Engineer: The target is the STAS domain-containing protein from Pseudonocardiaceae, possibly one domain of a longer chain, and the binder is a nanobody. What are the two sequences?

Analyst: Both are numbered sequentially along the chain shown, so nanobody positions don't follow an antibody scheme.

Target sequence: MTLYTKVEMDDDEATVTLTGYAGQEAVLTLDQLISAVALLPVRRLVFDLERLTALPSAGIRSLLMAHQTAGPGLRIEITGARGAVAETIQLSGFSGVSAPPIALVA

Starting nanobody: QVQLQESGGGLVQAGGSLRLSCAASGTEKPPLVTGWYRQAPGKERELVAGISFNGKRVYADSVKSRFTISRDNAKNTVYLQMNSLKPEDTAVYYCAALVGNPGLKVYWGQGTQVTVSS

The two are predicted to dock like this:
Amino acid sequence: MTLYTKVEMDDDEATVTLTGYAGQEAVLTLDQLISAVALLPVRRLVFDLERLTALPSAGIRSLLMAHQTAGPGLRIEITGARGAVAETIQLSGFSGVSAPPIALVA
Amino acid sequence: QVQLQESGGGLVQAGGSLRLSCAASGTEKPPLVTGWYRQAPGKERELVAGISFNGKRVYADSVKSRFTISRDNAKNTVYLQMNSLKPEDTAVYYCAALVGNPGLKVYWGQGTQVTVSS
């Protein structure tokens, strides 16, 4: 099972959809992907995790770090996390002081 | 396989200029975005500039009026013109490209050193 990625852009927004299952081998690739999509000329970047069934905690931490440290001209949001991915986000004790809230799916 | 080759780094006096190049090979489609990050010793890697396939550009605030990113599609090469260089611009500069969609892949160059002396 591999990680499938897609970007959809609309005006000042880009949505990066992460689909499937990512093992430890995908963590470094995800870090590099996050850095590259931050170069997109948008004001809002959304990581949609609705179809993501698993990601190691190191990969989730990379997303949370990006969410928390995005510059003032770019808002990075994380949405749609379910199951084990959502639980790992919750257990990370994430408290972004300057970042928008993370939207989890109930 | 896509490969990115950086060039144009070096040593320059403060107030001087350098032009970095990032030439991409092994791809038939232009990248969705190509750009530059830099990393100084003991600091985290930071965004410098990016240019998307449709020509829109992004710059870090610290370089906005001094650096210009551009692209030559015929040569599949992205340029970073760096003017009015300051010692704080000293870093290794890395080219990055986002290729494909769907099925995104990221490629990074090996880095080129830029050193600005006072």
């Amino acid at each position: 099972m591999t990680l499938y990625t897609k970007v959809e852009m609309d005006d000042d927004e880009a949505t990066v959809t992460l689909t499937g299952y990512a093992g430890q081998e995908a963590v470094l690739t995800l870090d590099q992907l996050i850095s590259a999509v931050a170069l997109l000329p948008v004001r809002r970047l959304v990581f949609d995790l609705e179809r993501l069934t698993a990601l190691p905690s190191a990969g989730i931490r990379s997303l949370l770090m990006a969410h928390q440290t995005a510059g003032p001209g770019l808002r990075i949001e994380i949405t749609g996390a379910r199951g084990a991915v959502a639980e790992t986000i919750q257990l990370s004790g994430f408290s972004g002081v300057s970042a928008p809230p993370i939207a989890l799916v109930a | 396989q896509v490969q990115l080759q950086e060039s144009g780094g070096g040593l320059v006096q403060a107030g001087g200029s350098l032009r970095l190049s990032c030439a991409a090979s092994g791809t038939e489609k232009p990248p969705l975005v190509t750009g530059w990050y830099r990393q100084a010793p003991g600091k985290e890697r930071e965004l410098v500039a990016g240019i998307s396939f449709n020509g829109k550009r992004v710059y870090a605030d610290s370089v906005k009026s001094r650096f210009t990113i551009s692209r030559d599609n015929a040569k599949n090469t992205v340029y970073l013109q760096m003017n009015s260089l300051k010692p704080e611009d000293t870093a290794v500069y890395y080219c990055a490209a986002l290729v494909g969609n769907p099925g995104l892949k990221v490629y990074w160059g090996q880095g080129t050193q830029v050193t600005v002396s006072s």

Engineer: Where does the nanobody sit?

Analyst: Against a largely greasy patch. On the target, this comprises the strand residues L3 to V7 and M9, the helix from Q32 to L39, and the loop L40 to V42, with D11, D12 and P72 to L74 nearby. The nanobody's CDR3 lies along the strand and helix, with L98 on A36 and V37, P102 on Y4 and K6, and V106 on Q32, L33 and A36. CDR2 covers P41 and L39, while CDR1 touches V7, L39 and L40. All structures and outcomes here are computed from interface scores, not measured, so real binding remains unknown.

Engineer: The first variant carries three CDR3 substitutions: A96W, N101Y and G103T. How does it compare with the start?

Analyst: Predicted binding is about the same, so the start remains the current lead. W96 gains contact with A36 and keeps L39, but Y101 loses the side-chain H-bond that N101 makes to the backbone of V7, and T103 loses the backbone pairing with T5. The pose also shifts, bringing F53 and N54 onto P41. Gains and losses may offset each other, though the three effects can't be separated.

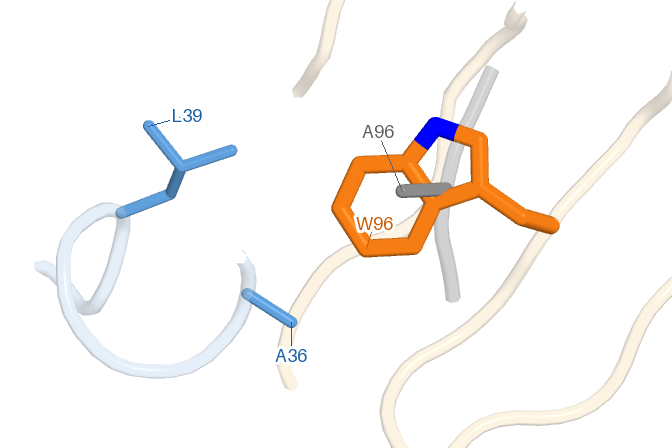
A96W in the three-substitution variant, near target residues A36 and L39, with the old side chain gray, the new one orange and the target blue. These views use one predicted model apiece and draw its polar contacts as dashes; some don't hold up in repeat predictions, and the text doesn't count them.

Engineer: Next is G103N alone, in CDR3. What does a side chain do there?

Analyst: It leaves the score essentially unchanged, and the lead stays. G103 pairs backbone to backbone with T5. N103 keeps that pairing and adds contact with Y4, while neighbouring L104 gains a backbone pairing with T5. The extra contacts don't translate into stronger predicted binding, and the model doesn't show why.

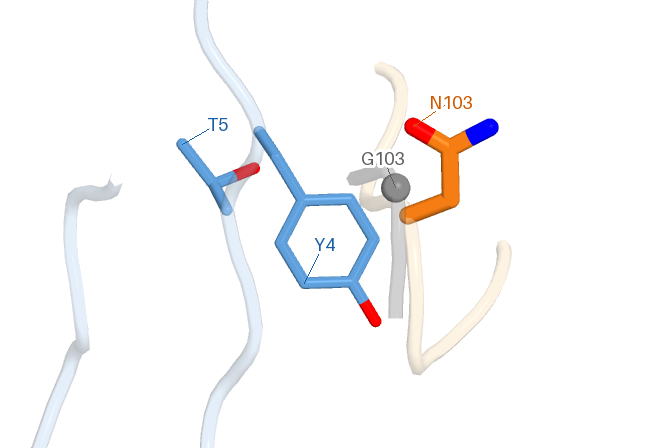
G103N beside target residues Y4 and T5.

Engineer: And V106G, also in CDR3?

Analyst: This variant is far less likely to bind, by the model, and is not carried forward. V106 rests on Q32, L33 and A36 of the helix. Glycine has no side chain to cover them, which probably explains much of the loss. No reliable pose emerges, so the new contacts can't be read.

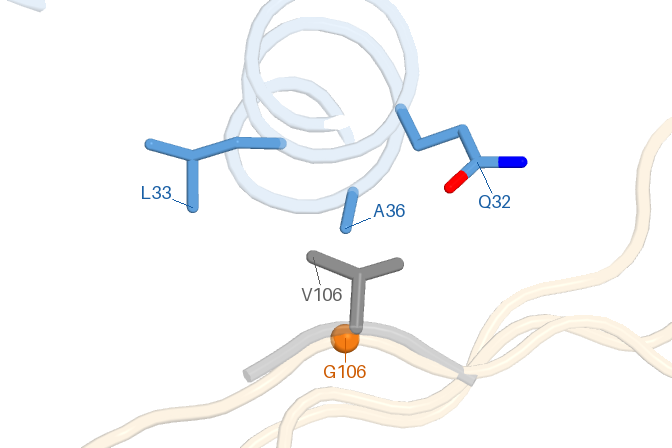
V106G laid onto the earlier design's pose, near target residues Q32, L33 and A36.

Engineer: The next variant combines K56G in CDR2 with N101F and L104I in CDR3. How does it fare?

Analyst: It is expected to be a much weaker binder, so the lead stands. Three contacts are disturbed at once: K56 on P41, N101 bonded to the backbone of V7, and L104 against T5, K6, V7 and L33. Phenylalanine can't replace asparagine's side-chain H-bond, a plausible contributor. With the predicted pose uncertain, no single substitution can be blamed.

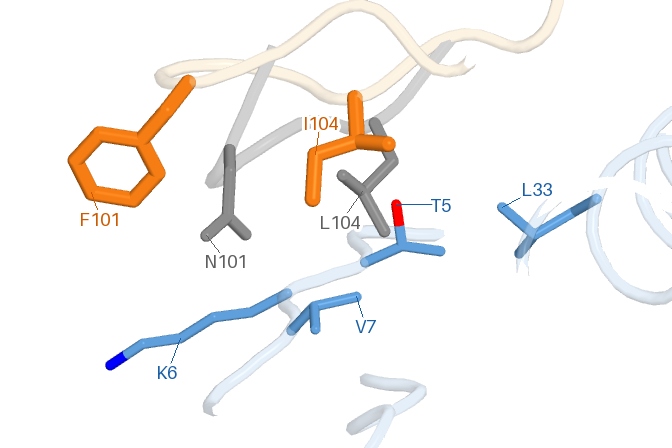
N101F and L104I laid onto the earlier design's pose, near target residues T5, K6, V7 and L33.

Engineer: What about G35F in CDR1?

Analyst: Far inferior by the score, and it is dropped. G35 only grazes L39, so little contact is there to lose. The likelier problem is size: phenylalanine is much bulkier than glycine and may not fit. The model gives no trustworthy placement to confirm that.

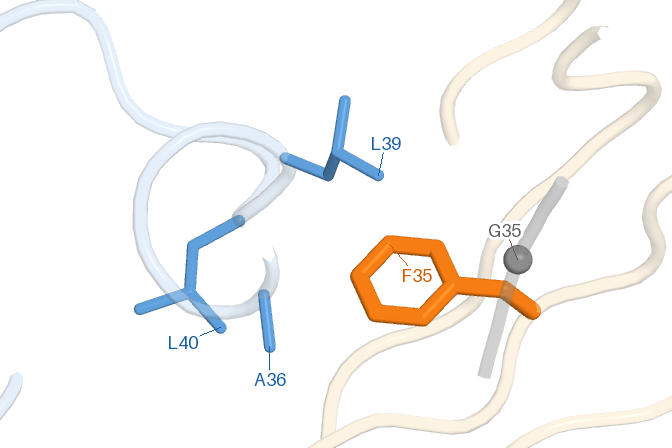
G35F near target residues A36, L39 and L40.

Engineer: Now S52A, in CDR2, where S52 touches P41.

Analyst: Predicted binding is stronger, and this variant becomes the current lead. A52 still touches P41, so the contact list hardly changes. One inference is that a small nonpolar side chain suits proline better than a hydroxyl does.

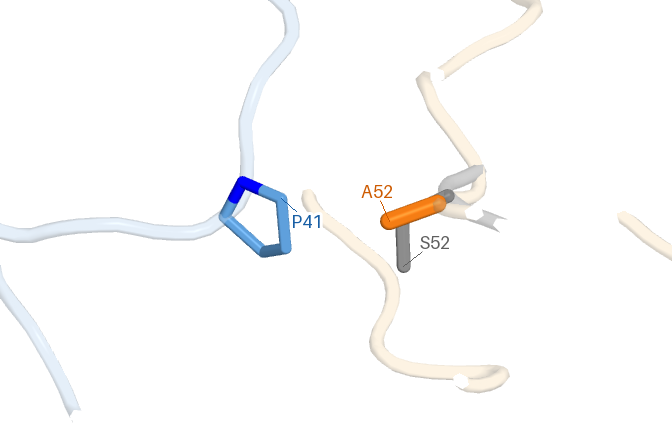
S52A beside target residue P41.

Engineer: With A52 in place, consider P102G in CDR3.

Analyst: The substitution is expected to reduce affinity sharply, so A52 alone remains the lead. P102 covers Y4 and K6 on the strand, and glycine removes that side-chain surface. Proline is also the more rigid residue, so the loop may become looser. The pose is too uncertain to show which matters.

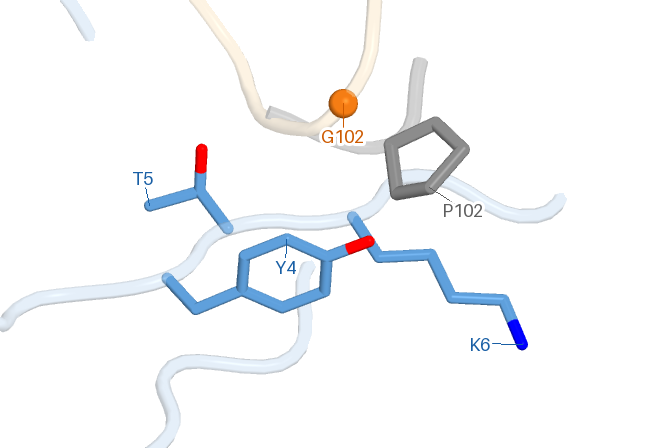
P102G laid onto the earlier design's pose, near target residues Y4, T5 and K6.

Engineer: What does L98M do, again in CDR3?

Analyst: It is superior by the score and becomes the new lead, now with A52 and M98. In the previous lead, L98 touches only A36. M98 reaches L33, A36, V37 and L40, and the K56 side chain gains an H-bond to the backbone of D11. L104 gives up T5 and K6, yet the balance is favorable. Methionine's long, flexible, nonpolar side chain probably suits this greasy surface.

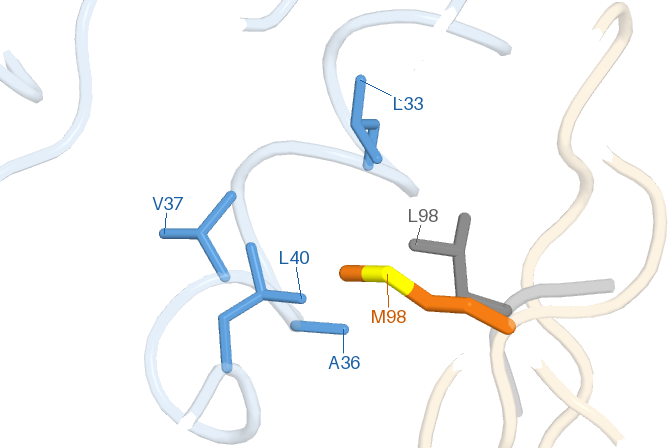
L98M near target residues L33, A36, V37 and L40.

Engineer: Does P102G behave differently beside M98?

Analyst: Predicted binding is again weaker than the lead's, though this time the drop is plain rather than severe. P102 gives up Y4 and K6. G102 forms a backbone pairing with T5, and L104 picks up L33, but N101 loses both its H-bond and its packing at V7. The lost side-chain contacts seem to outweigh the new ones.

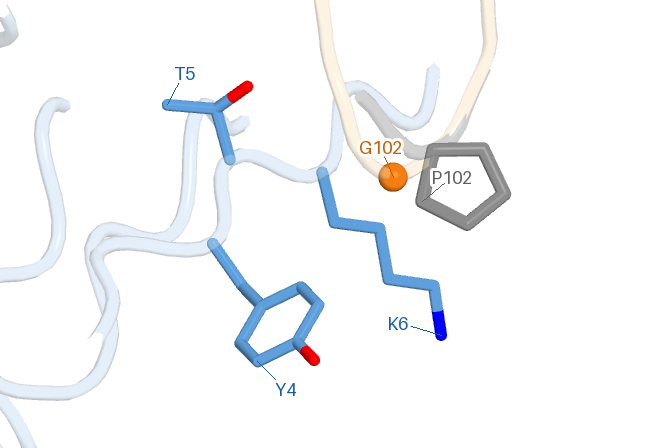
P102G in the lead with A52 and M98, near target residues Y4, T5 and K6.

Engineer: And G103N in this same background?

Analyst: No meaningful change, so the lead stays put. As before, N103 adds contact with Y4 and keeps the backbone pairing with T5. The added contact alone doesn't improve the score.

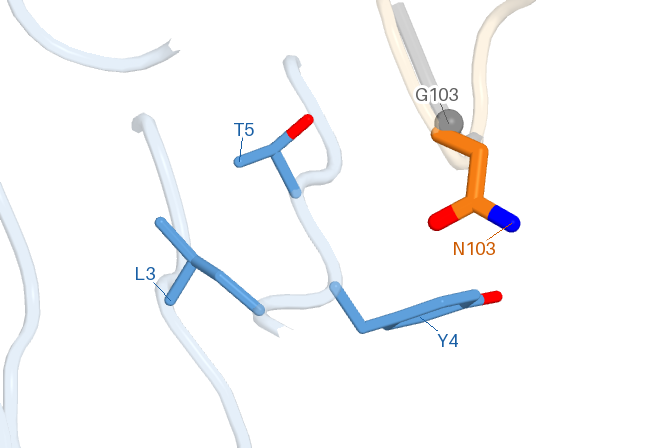
G103N in the lead with A52 and M98, near target residues L3, Y4 and T5.

Engineer: How about T34I in CDR1?

Analyst: It is expected to be a far weaker binder, and it goes no further. T34 has no steady contact with the target, so the interface doesn't explain the fall. Isoleucine is greasier and bulkier, which might disturb the nanobody itself, but the pose is too uncertain to tell.

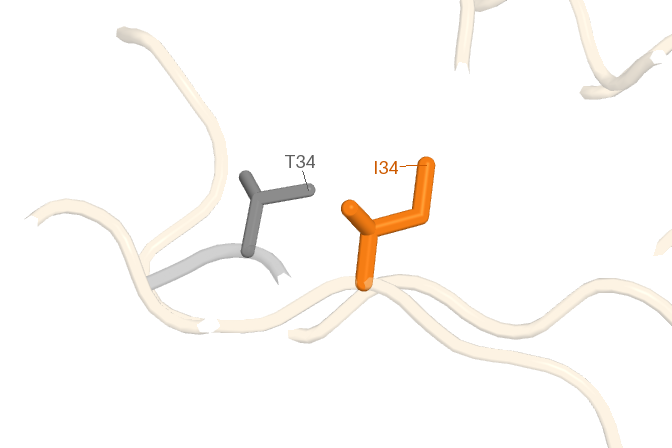
T34I, with no target residue close enough to be drawn.

Engineer: R57T, in CDR2?

Analyst: The score barely moves, and the lead is retained. Both R57 and T57 only brush P41. V106 loses its contact with L33, with little apparent consequence. Losing arginine's charge seems to cost nothing here, presumably because the side chain does little at the interface.

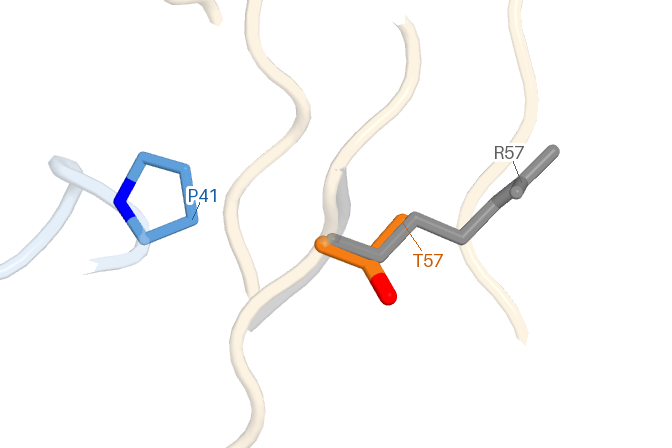
R57T beside target residue P41.

Engineer: V106G returns, now with A52 and M98 present.

Analyst: Once more it is much less likely to bind, by the model, and the lead holds. V106 still covers Q32, L33 and A36, and glycine still offers no side chain to do so. The improved surroundings don't rescue it, and no dependable pose results.

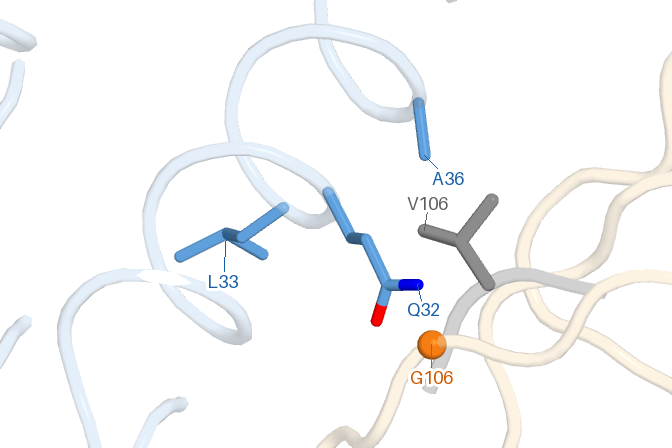
V106G in the lead with A52 and M98, near target residues Q32, L33 and A36.

Engineer: What if N101 becomes leucine, N101L, with nothing else altered?

Analyst: Predicted binding is far weaker, so N101 stays. Its side chain bonds to the backbone of V7 and packs against that residue. Leucine is similar in size but can't form an H-bond, the likeliest reason for the loss, although the uncertain pose leaves that unconfirmed.

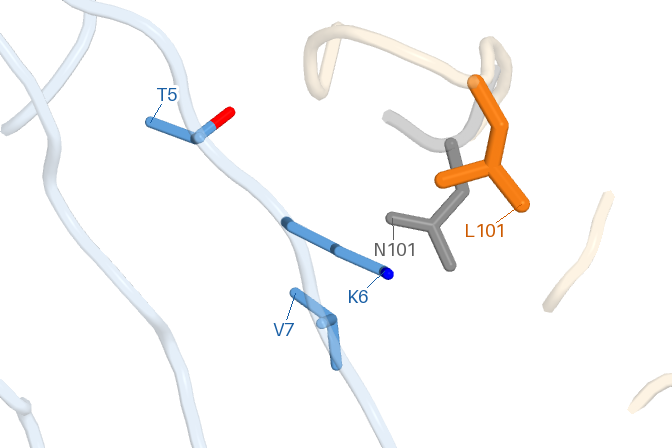
N101L laid onto the earlier design's pose, near target residues T5, K6 and V7.

Engineer: Now a triple: V58R in CDR2 with G103N and L104A in CDR3.

Analyst: This variant is expected to enhance affinity and takes over as the current lead. V58 touches L39 and P41. R58 keeps both, adds L40 and L74, and its side chain bonds to the backbone of V42. N103 adds Y4 and a side-chain bond to the backbone of T5, whereas A104 loses most of L104's contact. Arginine's length and polarity plausibly help, but V58R and L104A are never tested alone. G103N alone is neutral, so it doesn't account for the gain by itself.

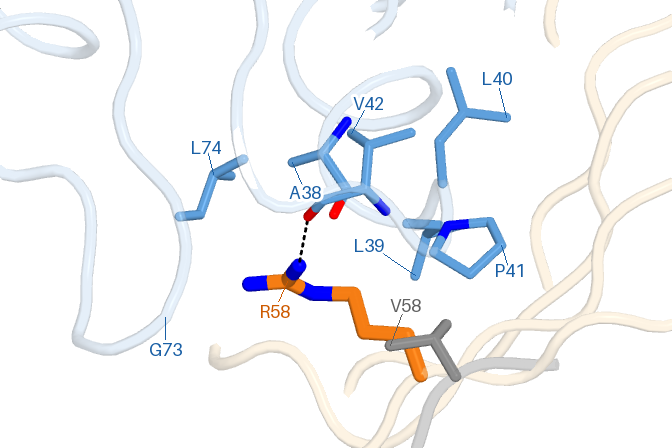
V58R near target residues A38, L39, L40, P41, V42, G73 and L74.

Engineer: In this new lead, what happens when position 52 is returned to serine, A52S?

Analyst: The two are nearly level, and A52 is kept. A52 touches M9 and P41; S52 keeps only P41. The earlier advantage of alanine doesn't reappear clearly, so its value may depend on the surrounding residues.

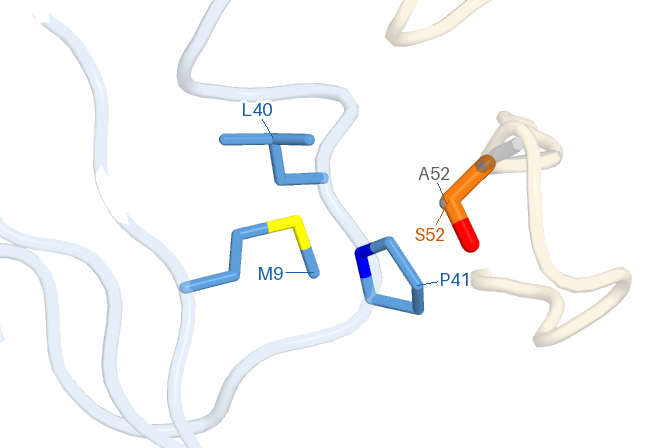
A52S near target residues M9, L40 and P41.

Engineer: Next, R57T in CDR2 together with G100M and V106G in CDR3.

Analyst: It scores about level with the lead, which is unchanged. G106 merely grazes Q32, L33 and A36, but M100 now packs against V7, where G100 has no steady contact. T57 brushes P41 much as R57 does. The new methionine contact may offset the lost valine, though the changed background could also contribute, and no variant separates them.

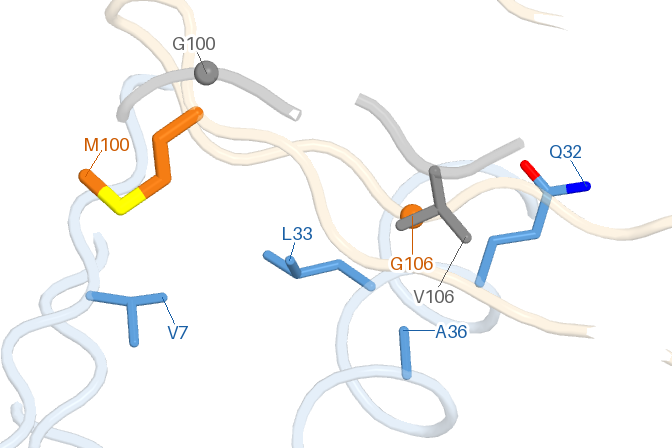
V106G and G100M near target residues V7, Q32, L33 and A36.

Engineer: And F53S, in CDR2?

Analyst: Predicted affinity is essentially unaffected, and F53 remains in the lead. The phenylalanine only skims M9, and S53 has no steady contact at all. Removing an aromatic ring that does so little is unsurprisingly neutral.

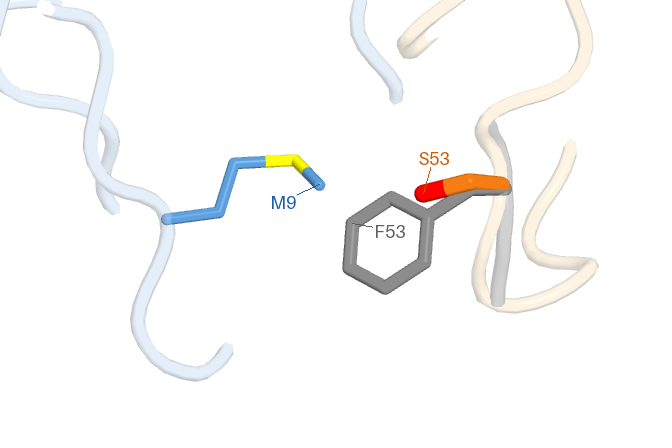
F53S beside target residue M9.

Engineer: Which design finishes as the best?

Analyst: The one with S52A, V58R, L98M, G103N and L104A. Its predicted binding is far stronger than the start's, and its modelled interface is confident.

Final nanobody: QVQLQESGGGLVQAGGSLRLSCAASGTEKPPLVTGWYRQAPGKERELVAGIAFNGKRRYADSVKSRFTISRDNAKNTVYLQMNSLKPEDTAVYYCAAMVGNPNAKVYWGQGTQVTVSS

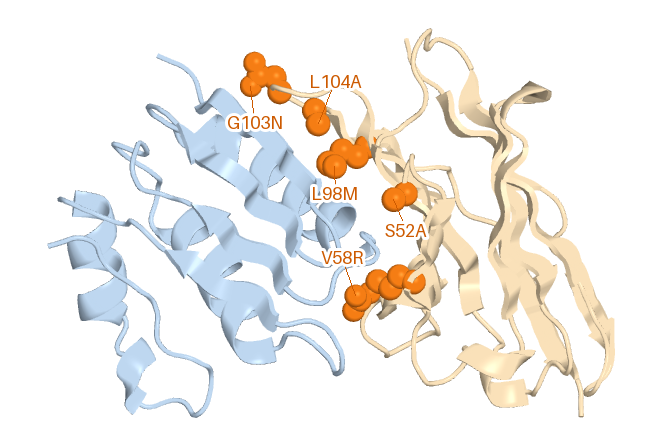
The whole final complex, with the target pale blue, the binder pale orange and the side chains that differ from the start shown as orange spheres.

Engineer: What, then, does this target want from a binder?

Analyst: The predictions favor nonpolar side chains that cover the helix and strand, plus a few well-placed polar ones. At 98, methionine beats leucine in a direct comparison. At 102, proline beats glycine in both backgrounds. Valine at 106 matters whenever it alone is changed, though glycine is neutral in company with G100M and R57T.

At 101, asparagine is favored for its bond to the backbone of V7. Leucine alone is much worse, while tyrosine is neutral only alongside two other substitutions. At 58, a long polar side chain such as arginine looks promising, but its gain arrives in a group. So does L104A, which leaves position 104 unresolved.

Small residues suit 52, where alanine is better than serine in one background and level in another. Position 103 accepts glycine or asparagine, and 53 and 57 appear to matter little. Avoid bulk at G35 and isoleucine at T34, even though neither residue makes much contact with the target.